A glycine, set in a helix between two charged neighbours, left a gap among the side chains at the binding site of the target, a Zn-ribbon-containing protein from Rikenellaceae. All structures and binding outcomes described here were computed, and none was measured in an assay.

The target sequence, possibly a single domain of the protein, was: MQRTDPQSLSELLQDFFEQRKLRGALIEGRAVEVWAEVVGEYVASFTEDVYIRDGILYLSFSSAAVRSEIHIRKRFFVAKINEAIGAKAVKNIVIR

The starting minibinder was: SREEIRAIKRKLIENRLEAFHLLVELREAAKSGDAGSVRTLMAQIDAALAEKAELKRQLREAQ

Backbone model:
């Protein structure tokens, strides 16, 4: 018969997360959300790629002017992103 | 083409955000003991992962 035990659901979730390596998907999705929040719609519209790997936020842009502006302010954005996440998740920004 | 690559990368960004929101919903459904919603959300997450794999294949071929 059907089981609705919360502990059983917790075990199912744990197995689901591990089998599909979903921890990375959570981090990647949060990075996208936080980046848009911090920089606003204008800069976000020029962002071609945004992801976190090993504590580094990787960015690329379709505008050289936007790219340069973010590059000059890298330390400011590291601080703002970590504030929005609520943890020291980003150590540095690399712009590709 | 560069426009094709940009379009695929934008879809990958959208896919990452979609997957994040689905995982948040999954956690809430599991917390409330809603097994039906958990199973539905797991299927939706698997669909999002399959879409991600297809987009990555398309990106590799476009580069």
């Amino acid at each position: 018969m059907q089981r609705t035990d919360p502990q059983s659901l917790s075990e199912l979730l744990q197995d689901f997360f591990e089998q599909r390596k979903l921890r990375g998907a959570l981090i990647e999705g949060r990075a996208v959300e936080v980046w848009a929040e911090v920089v606003g719609e204008y800069v976000a519209s020029f962002t071609e790629d945004v992801y976190i790997r090993d504590g580094i936020l990787y960015l690329s842009f379709s505008s050289a002017a936007v790219r340069s502006e973010i590059h000059i302010r890298k330390r400011f954005f590291v601080a703002k992103i970590n504030e929005a996440i609520g943890a020291k998740a980003v150590k540095n920004i690399v712009i590709r | 083409s560069r426009e094709e690559i940009r379009a695929i990368k934008r879809k990958l960004i959208e896919n990452r955000l979609e997957a994040f929101h689905l995982l948040v919903e999954l956690r809430e459904a599991a917390k409330s003991g809603d097994a039906g919603s958990v199973r539905t959300l797991m299927a939706q997450i698997d669909a999002a992962l399959a879409e991600k794999a297809e987009l990555k294949r398309q990106l590799r071929e476009a580069q």

That glycine, Gly29, lay beneath binder Phe20. The binder's two helices covered a hydrophobic stretch of the target from Leu9 to Leu26, and the first also reached a strand at target Glu48 to Tyr51. Each round mutated the template, meaning the best binder so far.

Round 1 combined p.Arg6Lys and p.Val38Ile. Binder Arg6 formed a salt bridge with target Glu48, and Val38 rested on target Leu9. The predicted takeaway was that binding held steady, so the template stayed. Lys6 and Ile38 retained those partners, suggesting that both positions tolerated a substitute of similar chemistry.

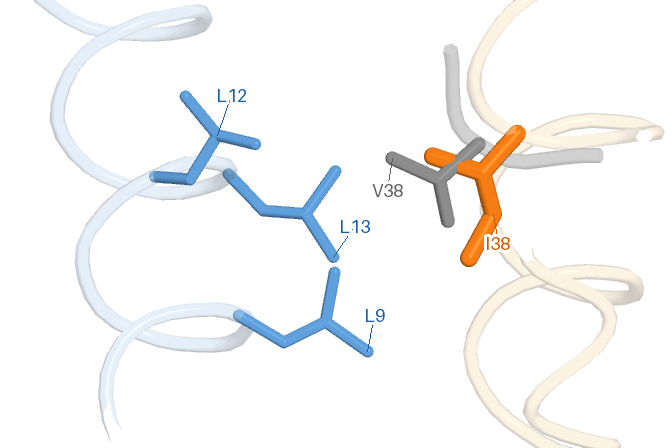
Binder p.Val38Ile is shown with the old side chain in gray, the new one in orange, and target Leu9, Leu12 and Leu13 in blue. Only one of the repeated predictions is pictured each time, with dashes for its possible hydrogen bonds; the discussion ignores those that don't recur across predictions.

Round 2 introduced p.Arg27Met, where the arginine only grazed target Leu13. The variant's modelled interaction gained strength over the template, and the mutation was carried forward. Met27 settled against target Phe17 and Leu26. A flexible, nonpolar side chain probably suited this hydrophobic patch better than a charge, which is costly to remove from water.

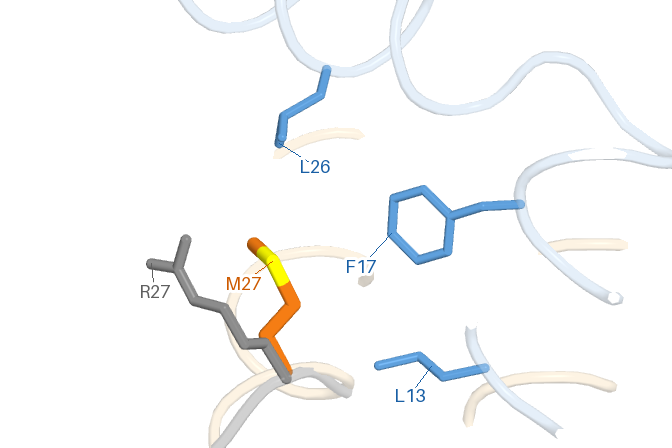
Binder p.Arg27Met is shown with target Leu13, Phe17 and Leu26.

In round 3, p.Leu17Gly removed a side chain lying against target Val32 and Glu33. Introducing it brought a decline in predicted binding, and it was discarded. Gly17 made no lasting contact, and binder Leu23 lost target Ala25. Both the missing packing and glycine's tendency to loosen helices could have contributed.

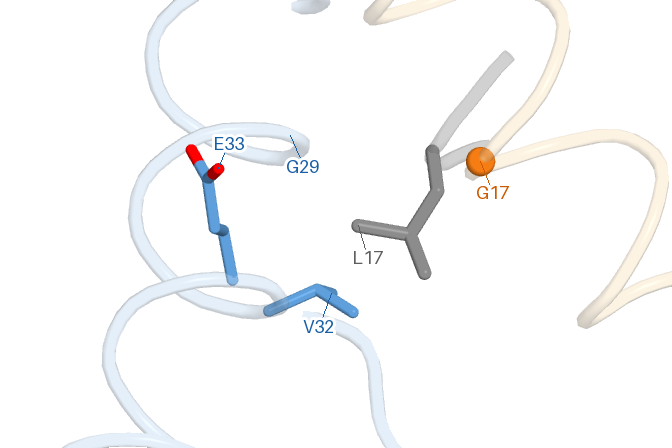
Binder p.Leu17Gly is shown with target Gly29, Val32 and Glu33.

Round 4 tested p.Arg16Asn. The arginine touched target Val32, formed a salt bridge with Asp49 and hydrogen-bonded to the Val50 backbone. The computed verdict was that binding deteriorated, so arginine stayed. Asn16 merely brushed target Glu28 and Gly29, apparently too short to reach the strand and without a charge to offer it.

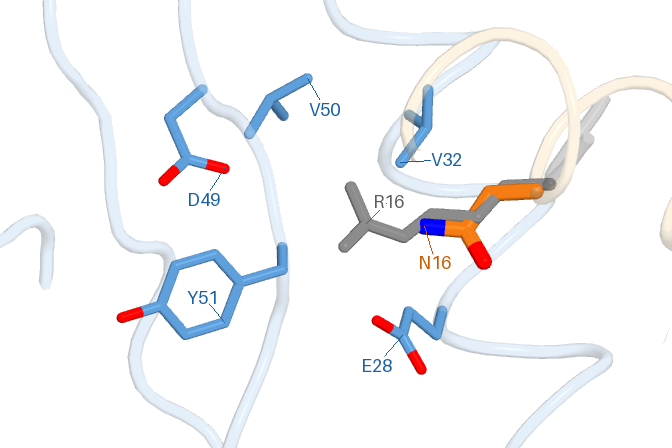
Binder p.Arg16Asn is shown with target Glu28, Val32, Asp49, Val50 and Tyr51.

Round 5 paired p.Leu23Ile with p.Ala30Val. Binder Leu23 sat among target Phe17, Leu22, Ala25 and Leu26, while Ala30 scarcely reached target Leu9 and Leu13. The predicted interaction grew stronger, and this variant became the template. Ile23 kept the same partners, and Val30 engaged target Leu9, Ser10 and Leu13, although the binder's second helix shed some packing. Valine may have filled spare room, but neither mutation was tested alone.

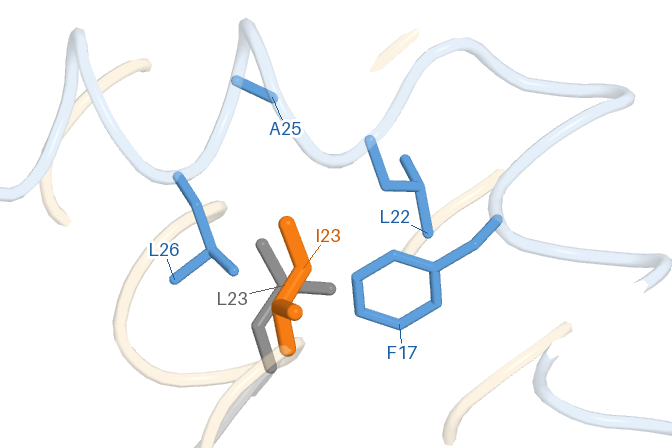
Binder p.Leu23Ile is shown with target Phe17, Leu22, Ala25 and Leu26.

Round 6 brought p.Leu26Val and p.Met42Leu, one on each helix. Binder Leu26 contacted target Leu13 and Phe16, and Met42 contacted target Leu12 and Phe16. Together the mutations produced a steep decline in predicted binding and were dropped. Val26 no longer reached Phe16, whereas Leu42 kept methionine's partners. Uncovering the aromatic ring was a plausible cause, though a poorer fit at position 42 could not be excluded.

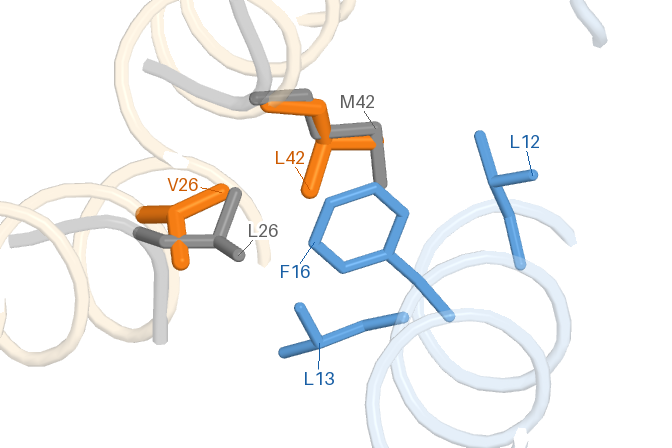
Binder p.Met42Leu and p.Leu26Val are shown with target Leu12, Leu13 and Phe16.

In round 7, p.Asp46Trp replaced a second-helix aspartate that touched target Phe16 and formed a salt bridge with target Arg20. The upshot was that predicted binding deteriorated sharply, and the template stood. The complex could not be modelled reliably, so no new contacts could be read. Loss of the charge pair and crowding by the large ring were both possible reasons.

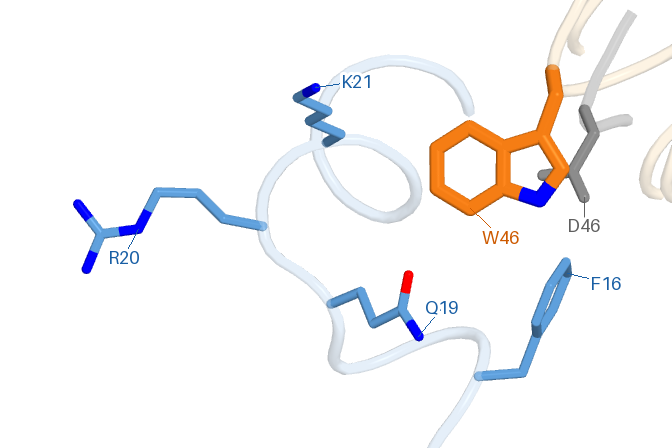
Binder p.Asp46Trp is shown with target Phe16, Gln19, Arg20 and Lys21.

Round 8 combined p.Leu26Phe and p.Met42Glu. Both original residues lay on target Phe16, with the leucine also on Leu13 and the methionine on Leu12. The modelled interaction lost strength against the template, which was retained. Phe26 preserved its partners, but Glu42 lost target Leu12, and binder Ala35 and Val38 parted from target Leu9. A carboxylate probably sat poorly on this nonpolar surface, although the added ring may have shared the blame.

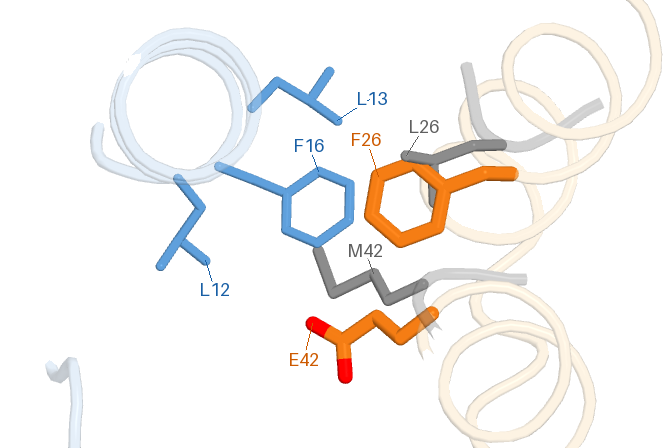
Binder p.Met42Glu and p.Leu26Phe are shown with target Leu12, Leu13 and Phe16.

Round 9 applied p.Leu17Phe to the leucine beside target Val32 and Glu33. Its introduction gave a fall in expected binding, and it was not kept. The new ring touched the same residues, while binder Arg16 lost its packing against target Glu28. The contacts explained little, though extra bulk may have disturbed the neighbouring arginine.

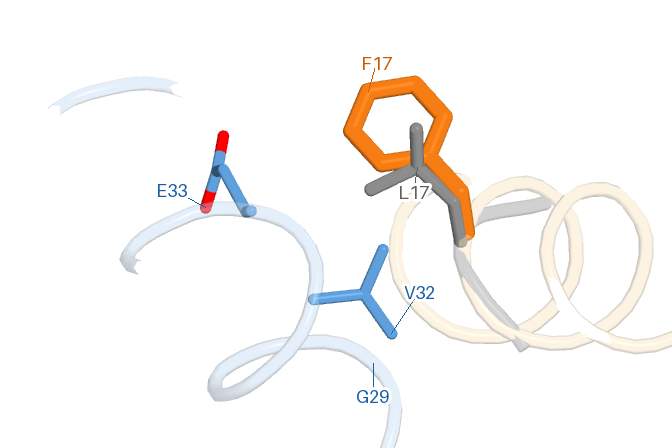
Binder p.Leu17Phe is shown with target Gly29, Val32 and Glu33.

Round 10 placed p.Asp34Leu in the loop between the binder's helices, where aspartate had only a glancing contact with target Leu9. The prediction was that binding held steady, leaving the template unchanged. Leu34 met target Met1, while binder Ala35 lost Leu9. Contact with a probably mobile chain end seemed to offer little.

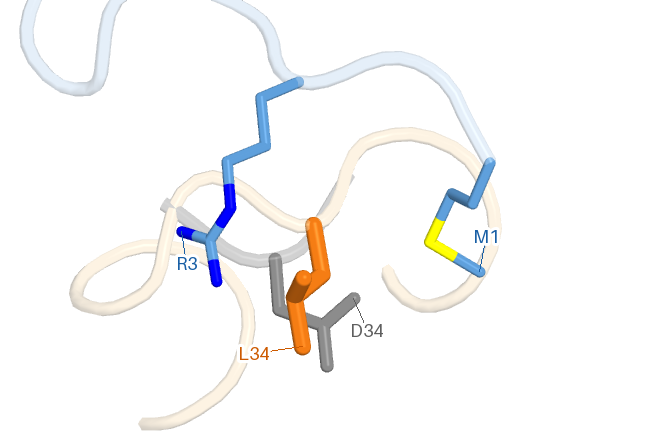
Binder p.Asp34Leu is shown with target Met1 and Arg3.

Round 11 altered the second helix with p.Ile45Tyr and p.Lys52Asn. Ile45 nestled against target Phe16 and Leu22, and Lys52 formed a salt bridge with target Glu28. The computed interaction was far weaker than the template's, and both mutations were set aside. No dependable arrangement of the complex emerged. Tyrosine may have overfilled its site and asparagine could not supply the charge, but their effects were inseparable.

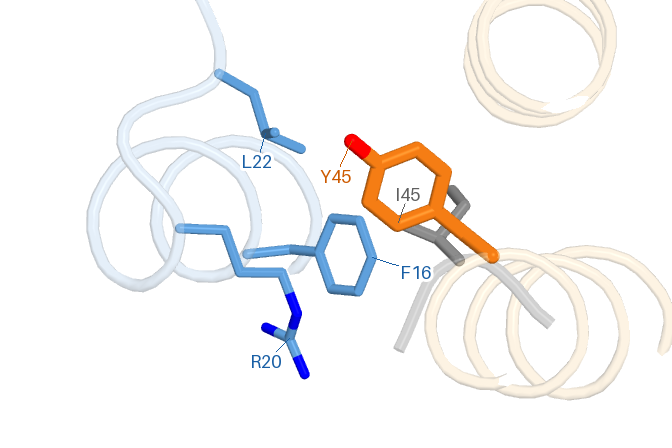
Binder p.Ile45Tyr is shown with target Phe16, Arg20 and Leu22.

Round 12 joined p.Leu17Gln to p.Val30Met. Leu17 contacted target Val32 and Glu33, and Val30 contacted target Leu9, Ser10 and Leu13. Introducing the pair led to a decline in predicted binding, so neither was adopted. Gln17 kept only Val32 and Met30 only Leu13, while binder Ala35 and Val38 also lost Leu9. The long methionine perhaps eased that end of the binder away, though glutamine's polarity could also have mattered.

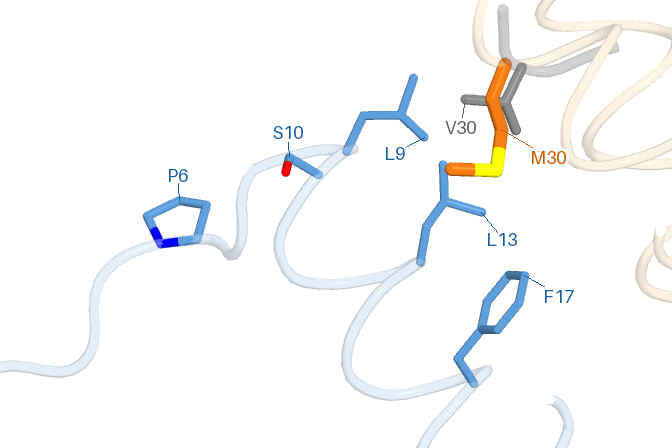
Binder p.Val30Met is shown with target Pro6, Leu9, Ser10, Leu13 and Phe17.

Round 13 combined p.Leu17Val and p.Phe20Tyr. Leu17 still lay on target Val32 and Glu33, and Phe20 spanned target Leu26, Gly29, Arg30 and Glu33. The predicted takeaway was that binding improved, and the variant became the template. Both new residues gave up Glu33 and kept their other partners. Less nonpolar contact with that carboxylate, or a hydroxyl at the ring's edge, may have helped, but the contacts neither explained the gain nor assigned it to one mutation.

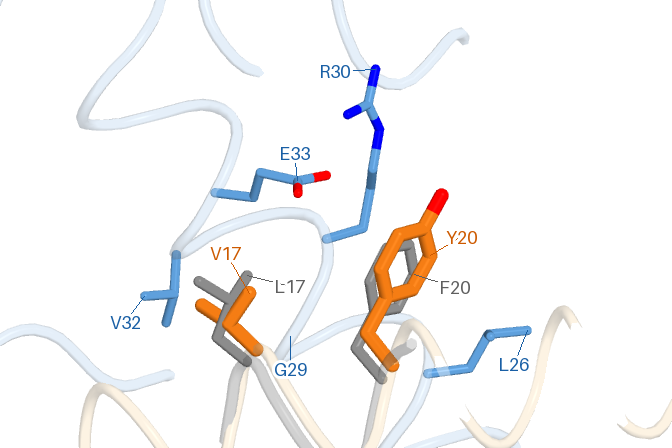
Binder p.Phe20Tyr and p.Leu17Val are shown with target Leu26, Gly29, Arg30, Val32 and Glu33.

Round 14 tested p.Ile13Leu with p.Ile23Phe. Ile13 rested on target Asp49 and Val50, and Ile23 on target Phe17, Leu22, Ala25 and Leu26. The modelled interaction lost much strength against the template, and the pair was rejected. Leu13 exchanged Asp49 for target Val32, Phe23 lost Leu22 and Ala25, and binder Met27 came away from target Phe17 and Leu26. The ring seemed to crowd this cluster, although position 13 remained a possible contributor.

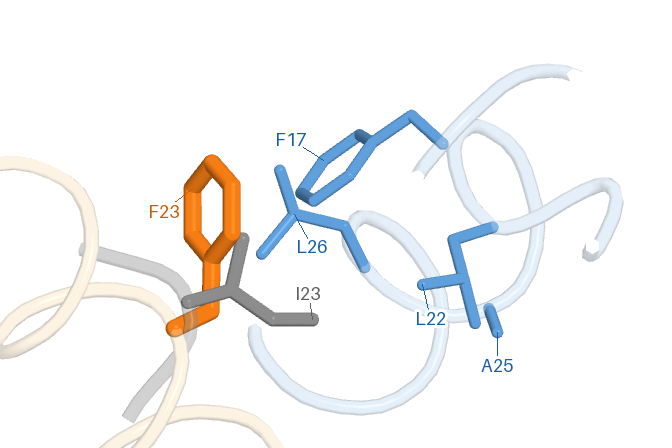
Binder p.Ile23Phe is shown with target Phe17, Leu22, Ala25 and Leu26.

Round 15 paired p.Ile23Leu with p.Lys52Arg. Ile23 occupied the same hydrophobic cluster, and Lys52 bridged to target Glu28. Making both changes brought a large decline in computed binding, so the template stayed. Leu23 retained all of isoleucine's partners and Arg52 retained the salt bridge, leaving the result unexplained by the contacts. Side-chain shape at either position may have mattered.

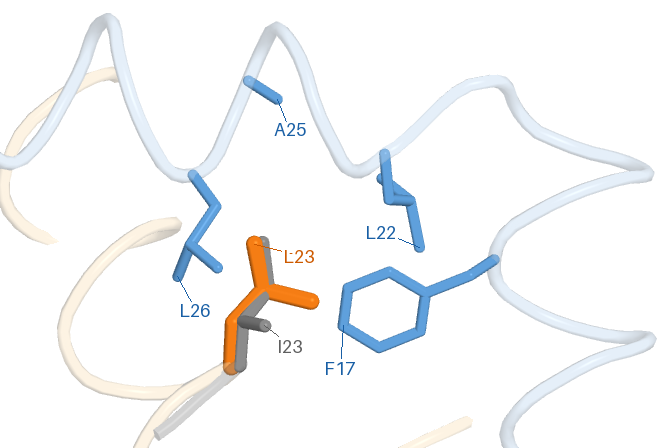
Binder p.Ile23Leu is shown with target Phe17, Leu22, Ala25 and Leu26.

Round 16 examined p.Ile23Phe alone, again replacing the isoleucine among target Phe17, Leu22, Ala25 and Leu26. The verdict was that predicted binding deteriorated greatly, and isoleucine was kept. Phe23 reached all those partners, but binder Met27 lost target Phe17, Val38 lost target Leu9, and Ile45 lost target Leu22. This mutation thus sufficed for a large penalty, probably because the ring displaced other packing.

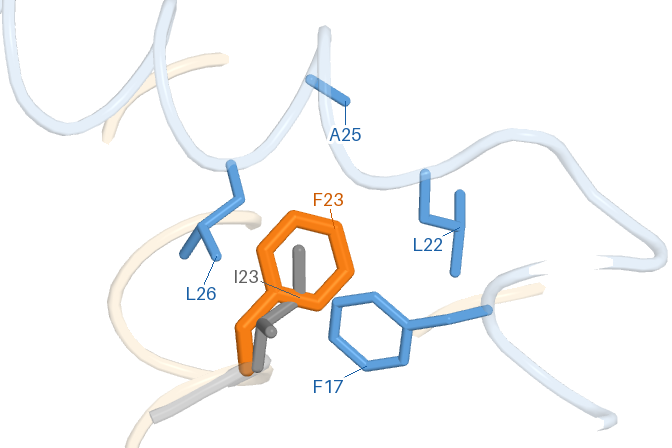
Binder p.Ile23Phe is shown beside target Phe17, Leu22, Ala25 and Leu26.

The best design overall came from round 13 and was predicted to bind far better than the starting minibinder. It carried p.Leu17Val, p.Phe20Tyr, p.Leu23Ile, p.Arg27Met and p.Ala30Val, all on the first helix.

Its sequence was: SREEIRAIKRKLIENRVEAYHLIVELMEAVKSGDAGSVRTLMAQIDAALAEKAELKRQLREAQ

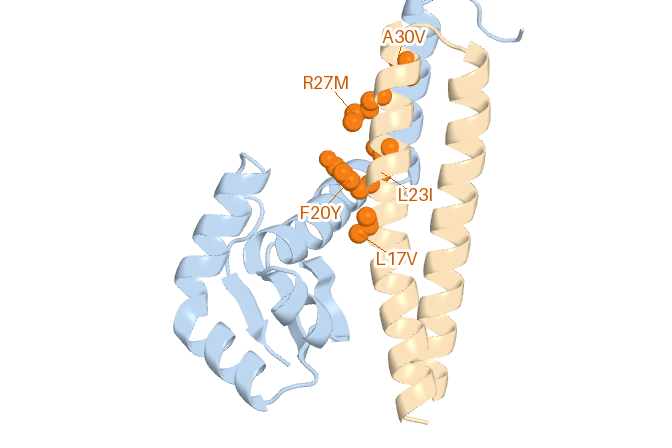
The whole final complex is shown with the target in pale blue, the binder in pale orange, and side chains that differ from the start as orange spheres.

Taken together, the predictions favored closely fitted aliphatic side chains over the target's hydrophobic helical surface. Binder Ile23 and Met27 covered target Phe17 and Leu26, with methionine providing the only gain traced to a single mutation. Binder Val30 covered target Leu9 and Leu13, while binder Leu26, Met42 and Ile45 surrounded target Phe16. The favored design also placed a modest aliphatic residue at binder position 17 against target Val32, and an aromatic ring at position 20 over target Gly29, although only aromatic residues were examined there.

Around this core, the predictions favored complementary charges: binder Arg16 reaching target Glu28, Asp49 and the Val50 backbone, binder Asp46 facing target Arg20, and, less directly tested, binder Lys52 facing target Glu28. They disfavored large rings at binder positions 17, 23 and 46, glycine at 17, and a short neutral residue at 16. On the weaker evidence of paired mutations, they also argued against shortening position 26, lengthening 30, charging 42, enlarging 45 or replacing the lysine at 52.